# Side-chain swaps in a minibinder against an Rrf2 family regulator

The target is an Rrf2 family transcriptional regulator from Lactobacillales. Its binding site consists largely of loops, bordered by helices and a short stretch of strand.

Target sequence: MKMSQAVEQSLVVLIMLAVQQDNAPVKSHILSSRLEVSESYFKKTMRKLRIAGIVTAIASKEGGFKLARPLHQITLLDVYEAIEGEDSFIHSTQLADRIFKGSDELVKSGTKEVLAIIYDAEQAFKQKLADYTIADILSHIGEESIEAIDWRE

Starting binder, a two-helix minibinder: SRRELEEQLKTAQNDYANTEVLKLIVQGFLRRAEARAARAGRGERRALERKARRFRRAIRRYERQLRREQREIDRLERRLA

Predicted starting complex, target first:
Amino acid sequence: MKMSQAVEQSLVVLIMLAVQQDNAPVKSHILSSRLEVSESYFKKTMRKLRIAGIVTAIASKEGGFKLARPLHQITLLDVYEAIEGEDSFIHSTQLADRIFKGSDELVKSGTKEVLAIIYDAEQAFKQKLADYTIADILSHIGEESIEAIDWRE
Amino acid sequence: SRRELEEQLKTAQNDYANTEVLKLIVQGFLRRAEARAARAGRGERRALERKARRFRRAIRRYERQLRREQREIDRLERRLA
């Protein structure tokens, strides 16, 4: 299992947007500057979040990015899957079938049992992420920093 | 267009819901700060009371924002009616 920097950066961006004064849109270059990442890299991340319906872009001169859903309707799993994809990171069932073609059924059965255990661990990980929203994160870790903030300044 | 107004209404509703949740979160922080201040020594209590005052101001700002956001929702609903 792997959580990329893009997942962490996305969570930070969503918190920034969630607390932005007056729910005002925030421009891409402001967000990328605060994260200290290149705008081209940042735009790829934001595109994934937009396709997943997590953020939306307002196309006016005073536009920018906003949450597309309220912060209590965006789970950590939503963010993880938007960035890393919905596919299982476990693909080796087909590989094992190719490698052990014609081998003892005991070996093939044991291989499938190991993959099933790893798959169950993957499902537990995703289930845990699905239990928490951006609102839950703010409730647990935002006490000292959560005030109306205007990132545009 | 009607579709454009419906999208604006959805955005306004999302804004209202987001502000409402933020208010609830800060209300929780305020209660925690007040409870901790009641148990704290003099120096820590003073800091917690300052924090509590900041949270009360934020809550009042969110309440004003909710009223503005409700007016925008009402405006868009009238145009769609």

The site includes the target's Q21–N23 loop, the strand and loop from K66 to H72, and the region from A135 to A148. All structures and changes in binding described here come from computation, not experiment. Each variant is compared with its parent, the best design up to that point. Swaps always refer to the binder.

## Helix 1 and the target's C-terminal region

The first variant combines D15→T, I25→M and R79→A. Binder D15 forms a salt bridge with target K66 and a backbone hydrogen bond to target N23. Binder I25 rests against target A135 and I146, while binder R79 has no lasting contact. The prediction classes the variant as strongly affinity-reducing, and no reliable pose emerges. Threonine cannot keep the salt bridge, and flexible methionine may fit less snugly than isoleucine, but the effects cannot be separated.

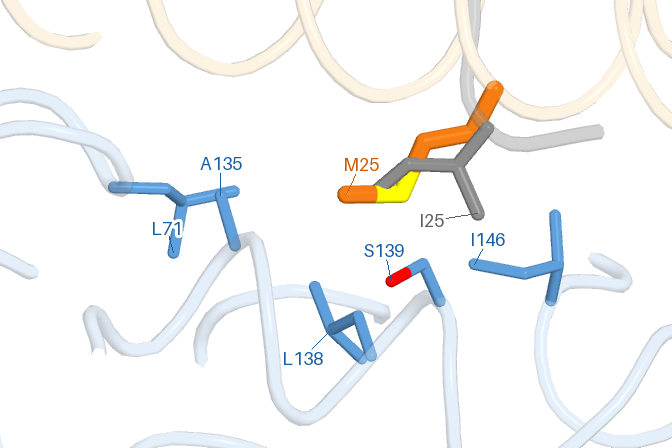
I25→M near target A135, L138, S139 and I146, with the old side chain in gray, the new one in orange and target residues in blue. The close-ups each come from a single predicted structure, whose polar contacts are dashed; the text counts only contacts that most of the models share.

I25→P changes the same nonpolar contact, together with R36→K and K51→W at positions that do not steadily touch the target. The set is likely a major setback for binding. The complex again cannot be placed with confidence. Proline is the natural suspect, since it lacks a backbone NH and would tend to kink helix 1 within the binding face.

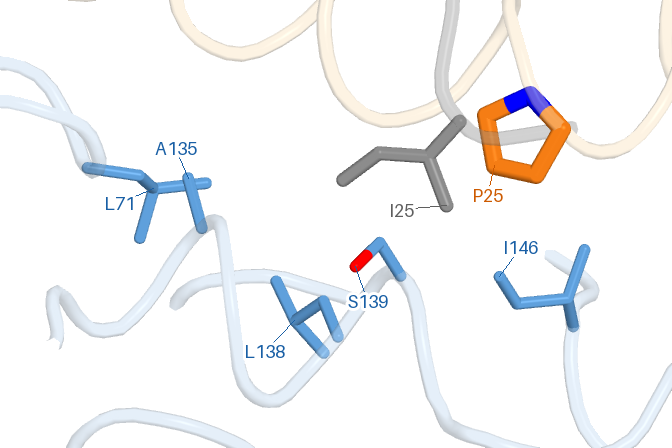
I25→P alongside target A135, L138, S139 and I146.

Next come V21→Y, F29→R and E69→D. Binder V21 contacts target L71 and H72, binder F29 lies over target S139, G142, E143 and I146, and binder E69 hydrogen-bonds to target N23. Versus the parent, the variant is predicted to bind far worse. The tyrosine turns to target A135, the arginine hydrogen-bonds to the target backbone at L138 and I141–E143, and the shorter aspartate only grazes target N23. Binder L22 and I25 lose target L71 and A135, respectively. The new hydrogen bonds apparently do not repay the disturbed nonpolar packing.

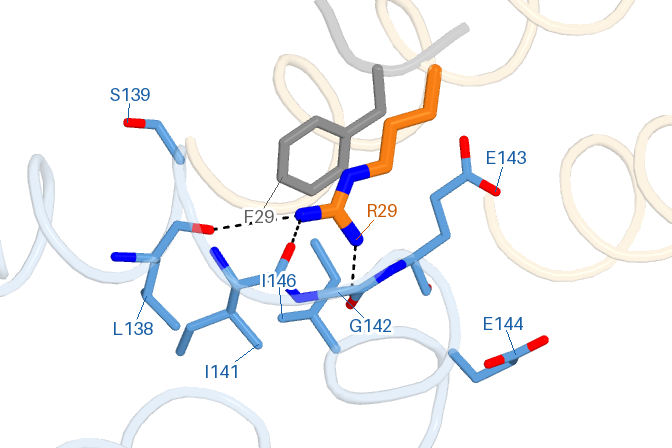
F29→R among target L138, I141, G142, E143 and I146.

## The two helices around the target's N23 loop

R36→L and Y62→M replace a binder arginine with no persistent contact and a tyrosine that brushes target A148. Given these swaps, the model would expect greatly diminished binding. The leucine makes no steady contact either, and the methionine just reaches target I146. Binder N18 gains target P70 while losing hydrogen bonds to target A18 and N23. These modest changes do not clearly explain so large a drop.

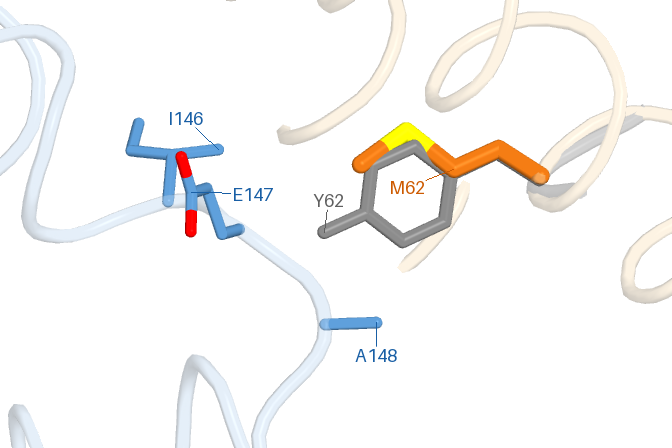
Y62→M beside target I146, E147 and A148.

L22→R and E69→R remove a leucine that touches target L71 and the glutamate bonded to target N23. Following these swaps, the binder is predicted to hold the target much less tightly. Binder R22 now meets target V19, and binder R69 bonds to the backbone of target D22. Binder Q65 loses target D22, and binder N18 rearranges as in the previous variant. Placing a charge in a nonpolar contact may be part of the cost.

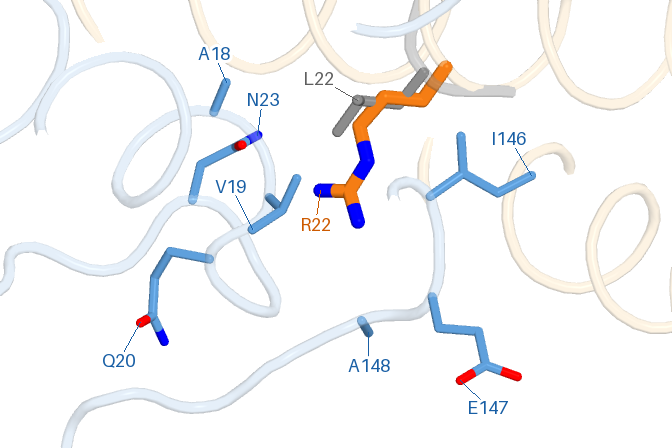
L22→R near target A18, V19, N23 and I146.

V21→L and L22→D alter the binder pair that sits against target L71, while R61→L replaces an arginine in marginal contact with target E147 and A148. The computed classification is strongly affinity-reducing, with no dependable pose. Like arginine before it, aspartate at position 22 puts a charge beside nonpolar surface. That suggests a preference for a hydrophobic residue, although neither swap is tested alone.

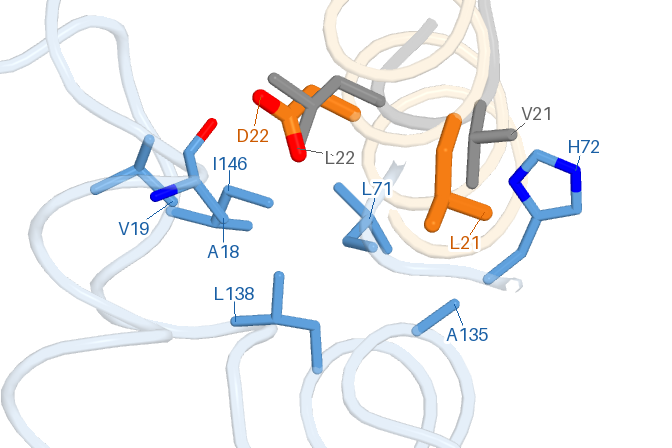
V21→L and L22→D, laid onto the parent's pose, near target V19, L71, H72 and I146.

## The target's K66–H72 segment

Another variant carries D15→A, A17→E and V21→I. The original binder residues engage target N23 and K66, target P70, and target L71 and H72, respectively. Together the swaps are likely a severe setback, and the prediction settles on no convincing complex. Alanine abolishes the salt bridge and glutamate brings charge up to a proline ring. Either seems more disruptive than lengthening valine by one carbon.

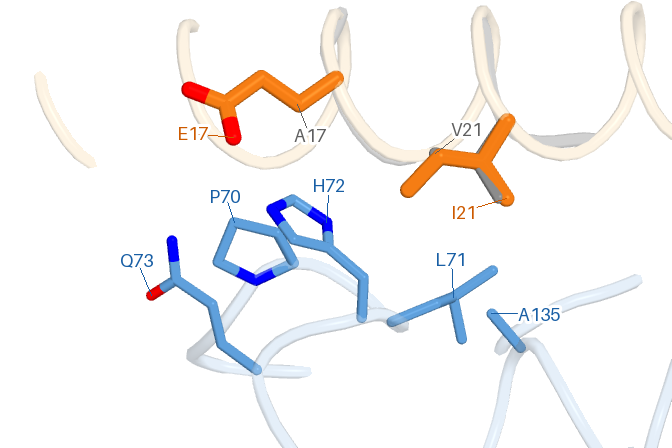
V21→I and A17→E facing target P70, L71 and H72.

N18→L is paired with F55→Y. Binder N18 hydrogen-bonds to target N23 and the backbone of target A18 and L71, while binder F55 leans on target E143. Relative to the parent, predicted binding is much worse, and the pose is unresolved. Leucine is close to asparagine in size but has no polar side-chain atoms, so it could leave target backbone groups buried without partners.

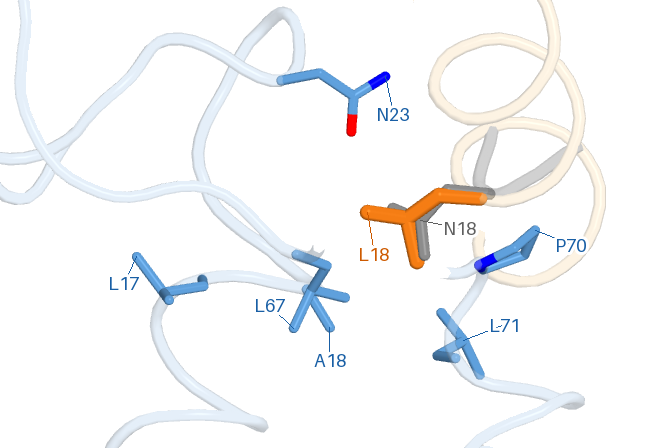
N18→L, laid onto the parent's pose, among target A18, N23, P70 and L71.

N14→V, V21→I and F55→N follow. Binder N14 bonds to the backbone of target A68 and touches target P70, while binder V21 and F55 have their original contacts. With this combination, the model would expect improved binding, and the variant becomes the parent with all three swaps. The valine nestles against target A68 and R69, the isoleucine retains target L71 and H72, and the asparagine skims target S145. Better nonpolar coverage of the loop may help, as may removing a ring from acidic surroundings. Binder N18 again trades its bonds to target A18 and N23 for contact with target P70, so that rearrangement need not be harmful. Nor does V21→I alone account for its earlier variant's decline.

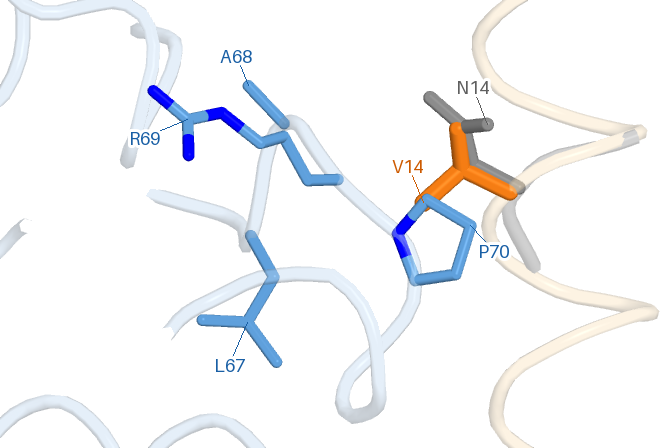
N14→V against target A68, R69 and P70.

On this parent, D15→N neutralizes the partner of target K66, and N55→F restores the ring where asparagine lightly touches target S145. After both swaps, the binder is expected to bind far less tightly. Binder N15 keeps its contacts with target N23 but offers target K66 only a hydrogen bond. The phenylalanine returns to target E143, and binder L22 gains target I146. The loss of charge pairing is a plausible cause, though the ring may also contribute.

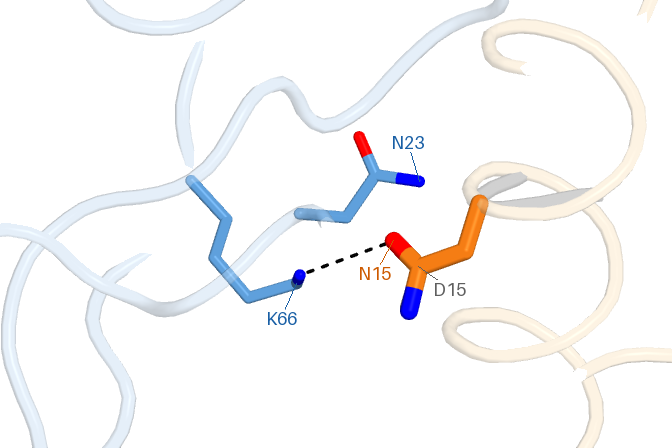
D15→N with target N23 and K66.

## Edges of the binding face

A38→R, N55→L and Q65→R change a binder alanine with no steady contact, the asparagine near target S145, and a glutamine resting on target D22. The variant is classed as affinity-reducing in the prediction. Binder R38 and L55 make no lasting contact, and binder R65 still touches target D22 without forming a salt bridge. The added charges thus find no evident use, and leucine may suit the polar loop less well than asparagine.

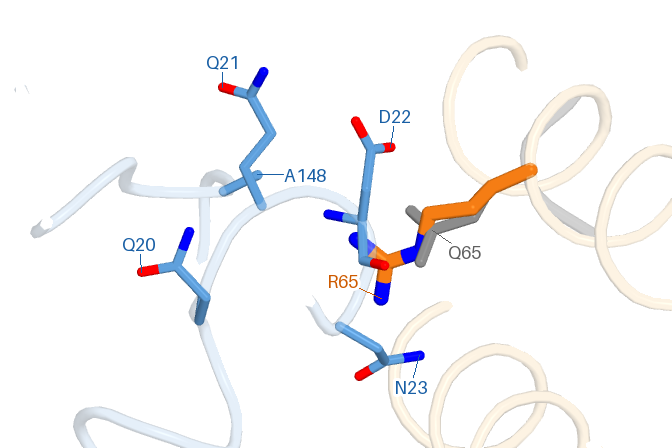
Q65→R beside target Q21, D22 and N23.

A17→I enlarges the binder residue on target P70, and V26→A shrinks one on target I146. The pair is likely an improvement in binding, and both swaps pass into the new parent. The isoleucine stays on target P70, where it can offer more nonpolar surface. The alanine scarcely reaches target I146, but binder L22 and I25 now contact that residue, and binder F29 gains target S145. A smaller side chain at position 26 may let the target loop settle closer, though neither swap can take sole credit.

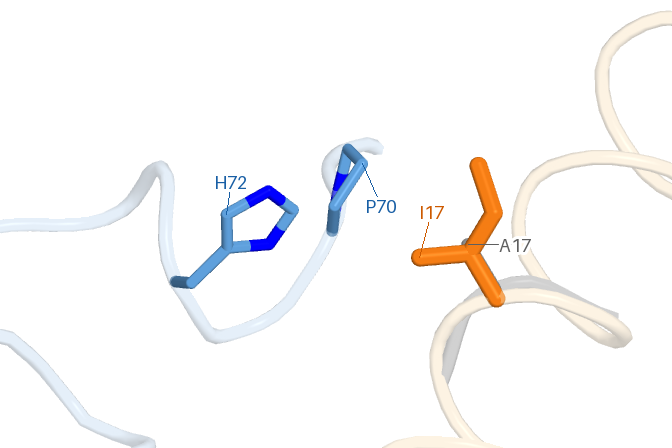
A17→I next to target P70 and H72.

T11→Y replaces a binder threonine touching target K66, and R39→E reverses a charge with no regular target partner. Compared with the parent, the variant is predicted to bind worse. The tyrosine reaches target T56 and A68 instead, and binder K51 loses the salt bridge it makes to target E144 in the parent. Although the new glutamate makes no steady contact, it could make the binder less attractive to that acidic loop.

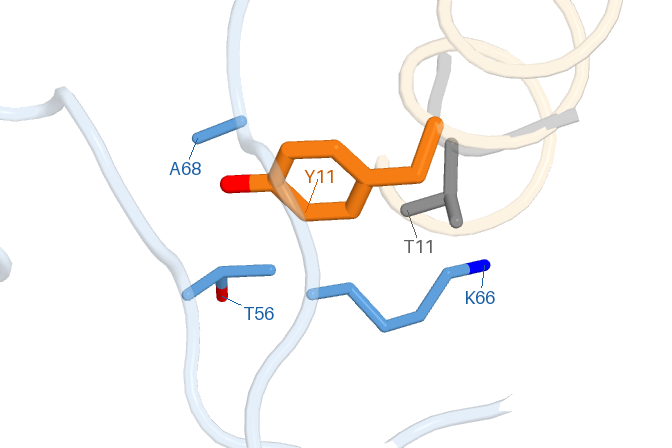
T11→Y near target T56, K66 and A68.

## Polar contacts at target K66, L71 and E144–E147

D15→S alters the partner of target K66, while R54→S and A58→H change two binder residues lying against target E147. Given these swaps, the model would expect sharply diminished binding. Binder S15 holds target N23 but only hydrogen-bonds to target K66. Binder S54 glances off target S145, and the histidine contacts target I146 and E147. Binder F29 picks up target E143, while binder R32, R36 and K51 all lose salt bridges to target E144. Weaker charge pairing at both ends of the site probably underlies the decline.

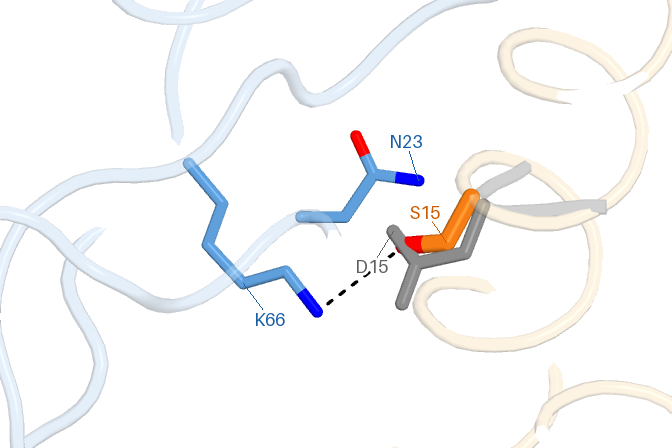
D15→S facing target N23 and K66.

T11→Y returns, now with K10→Y and R32→K. Binder T11 touches target K66, binder K10 has no stable contact, and binder R32 pairs with target E144. Following these swaps, the binder is predicted to bind about as tightly as the parent, which is retained. Binder Y10 hydrogen-bonds to the backbone of target A68 and binder Y11 meets target T56 and A68, but binder V14 loses target A68. The lysine preserves the salt bridge. Gains and losses appear to cancel, and tyrosine at position 11 seems tolerable in this setting.

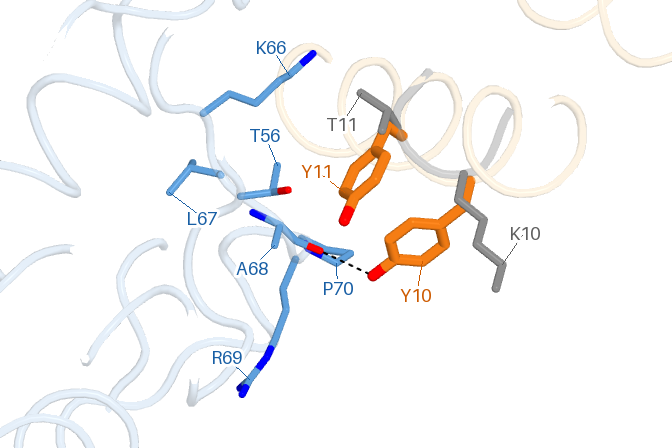
T11→Y and K10→Y near target T56, K66, A68 and R69.

N18→Q, K51→L and N55→I each change a polar contact. In this parent, binder N18 bonds to the backbone of target R69 and L71, binder K51 forms a salt bridge with target E144, and binder N55 bonds to that glutamate's backbone. The predicted class is strongly affinity-reducing, and no credible pose is found. Neither aliphatic residue can reproduce the bonds to target E144, and glutamine may be too long for the asparagine's niche.

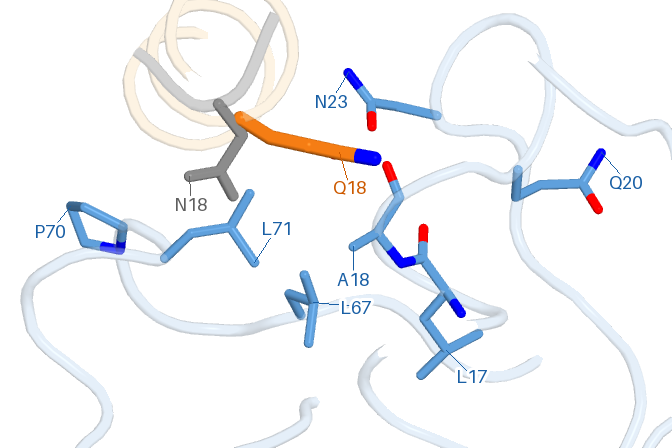
N18→Q, laid onto the parent's pose, among target A18, N23, P70 and L71.

T11→Y and D15→S change both binder residues that meet target K66, accompanied by Q13→K at a position without consistent contact. The combination is likely a large setback for binding. The pose shifts, and none of the new residues touches the target steadily. Binder T19 and E69 lose their hydrogen bonds to target N23, and binder K51 loses its bridge to target E144. Since Y11 is tolerated elsewhere, the missing aspartate is the likelier cause.

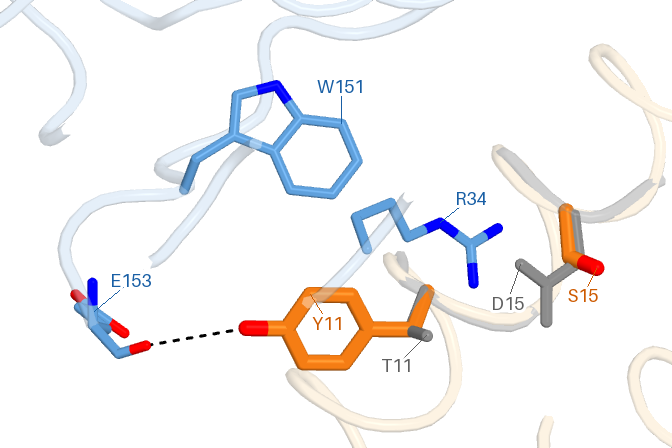
T11→Y and D15→S, with the parent laid onto the variant's pose, and target R34, W151 and E153 drawn.

## The assembled interface

The best design carries N14→V, A17→I, V21→I, V26→A and F55→N. It is predicted to bind far better than the starting binder, with a confidently modelled interface.

Final sequence: SRRELEEQLKTAQVDYINTEILKLIAQGFLRRAEARAARAGRGERRALERKARRNRRAIRRYERQLRREQREIDRLERRLA

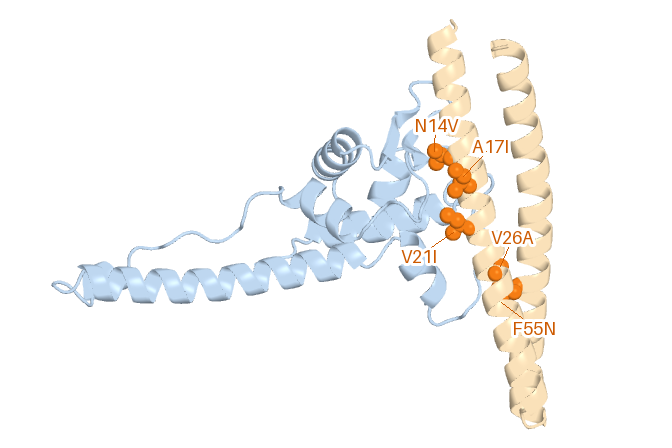
The whole final complex, with the target in pale blue, the binder in pale orange and side chains that differ from the start as orange spheres.

The predictions favor a nonpolar stripe along helix 1. Binder V14, I17 and I21 cover the target's A68–H72 loop, and binder L22, I25 and F29 gather around target I146, with a small residue at position 26. Within that stripe, they favor asparagine at position 18, whose short amide can bond to the target backbone.

Polar contacts flank the stripe. Binder D15 pairs with target K66, and every variant replacing it is predicted to bind far worse, although always alongside other swaps. Binder T19 and E69 bond to target N23, and binder R68 pairs with target D22. At the acidic loop, the favored arrangement has basic residues at binder positions 32, 36 and 51 for target E144 and at 54 and 57 for target E147, with binder N55 and Y62 bonding to the loop's backbone.

The predictions argue against proline within helix 1, charges in the nonpolar stripe, hydrophobic residues at positions 18 and 55, and loss of the negative charge at position 15. Because every variant combines swaps, these preferences are inferences from the series as a whole.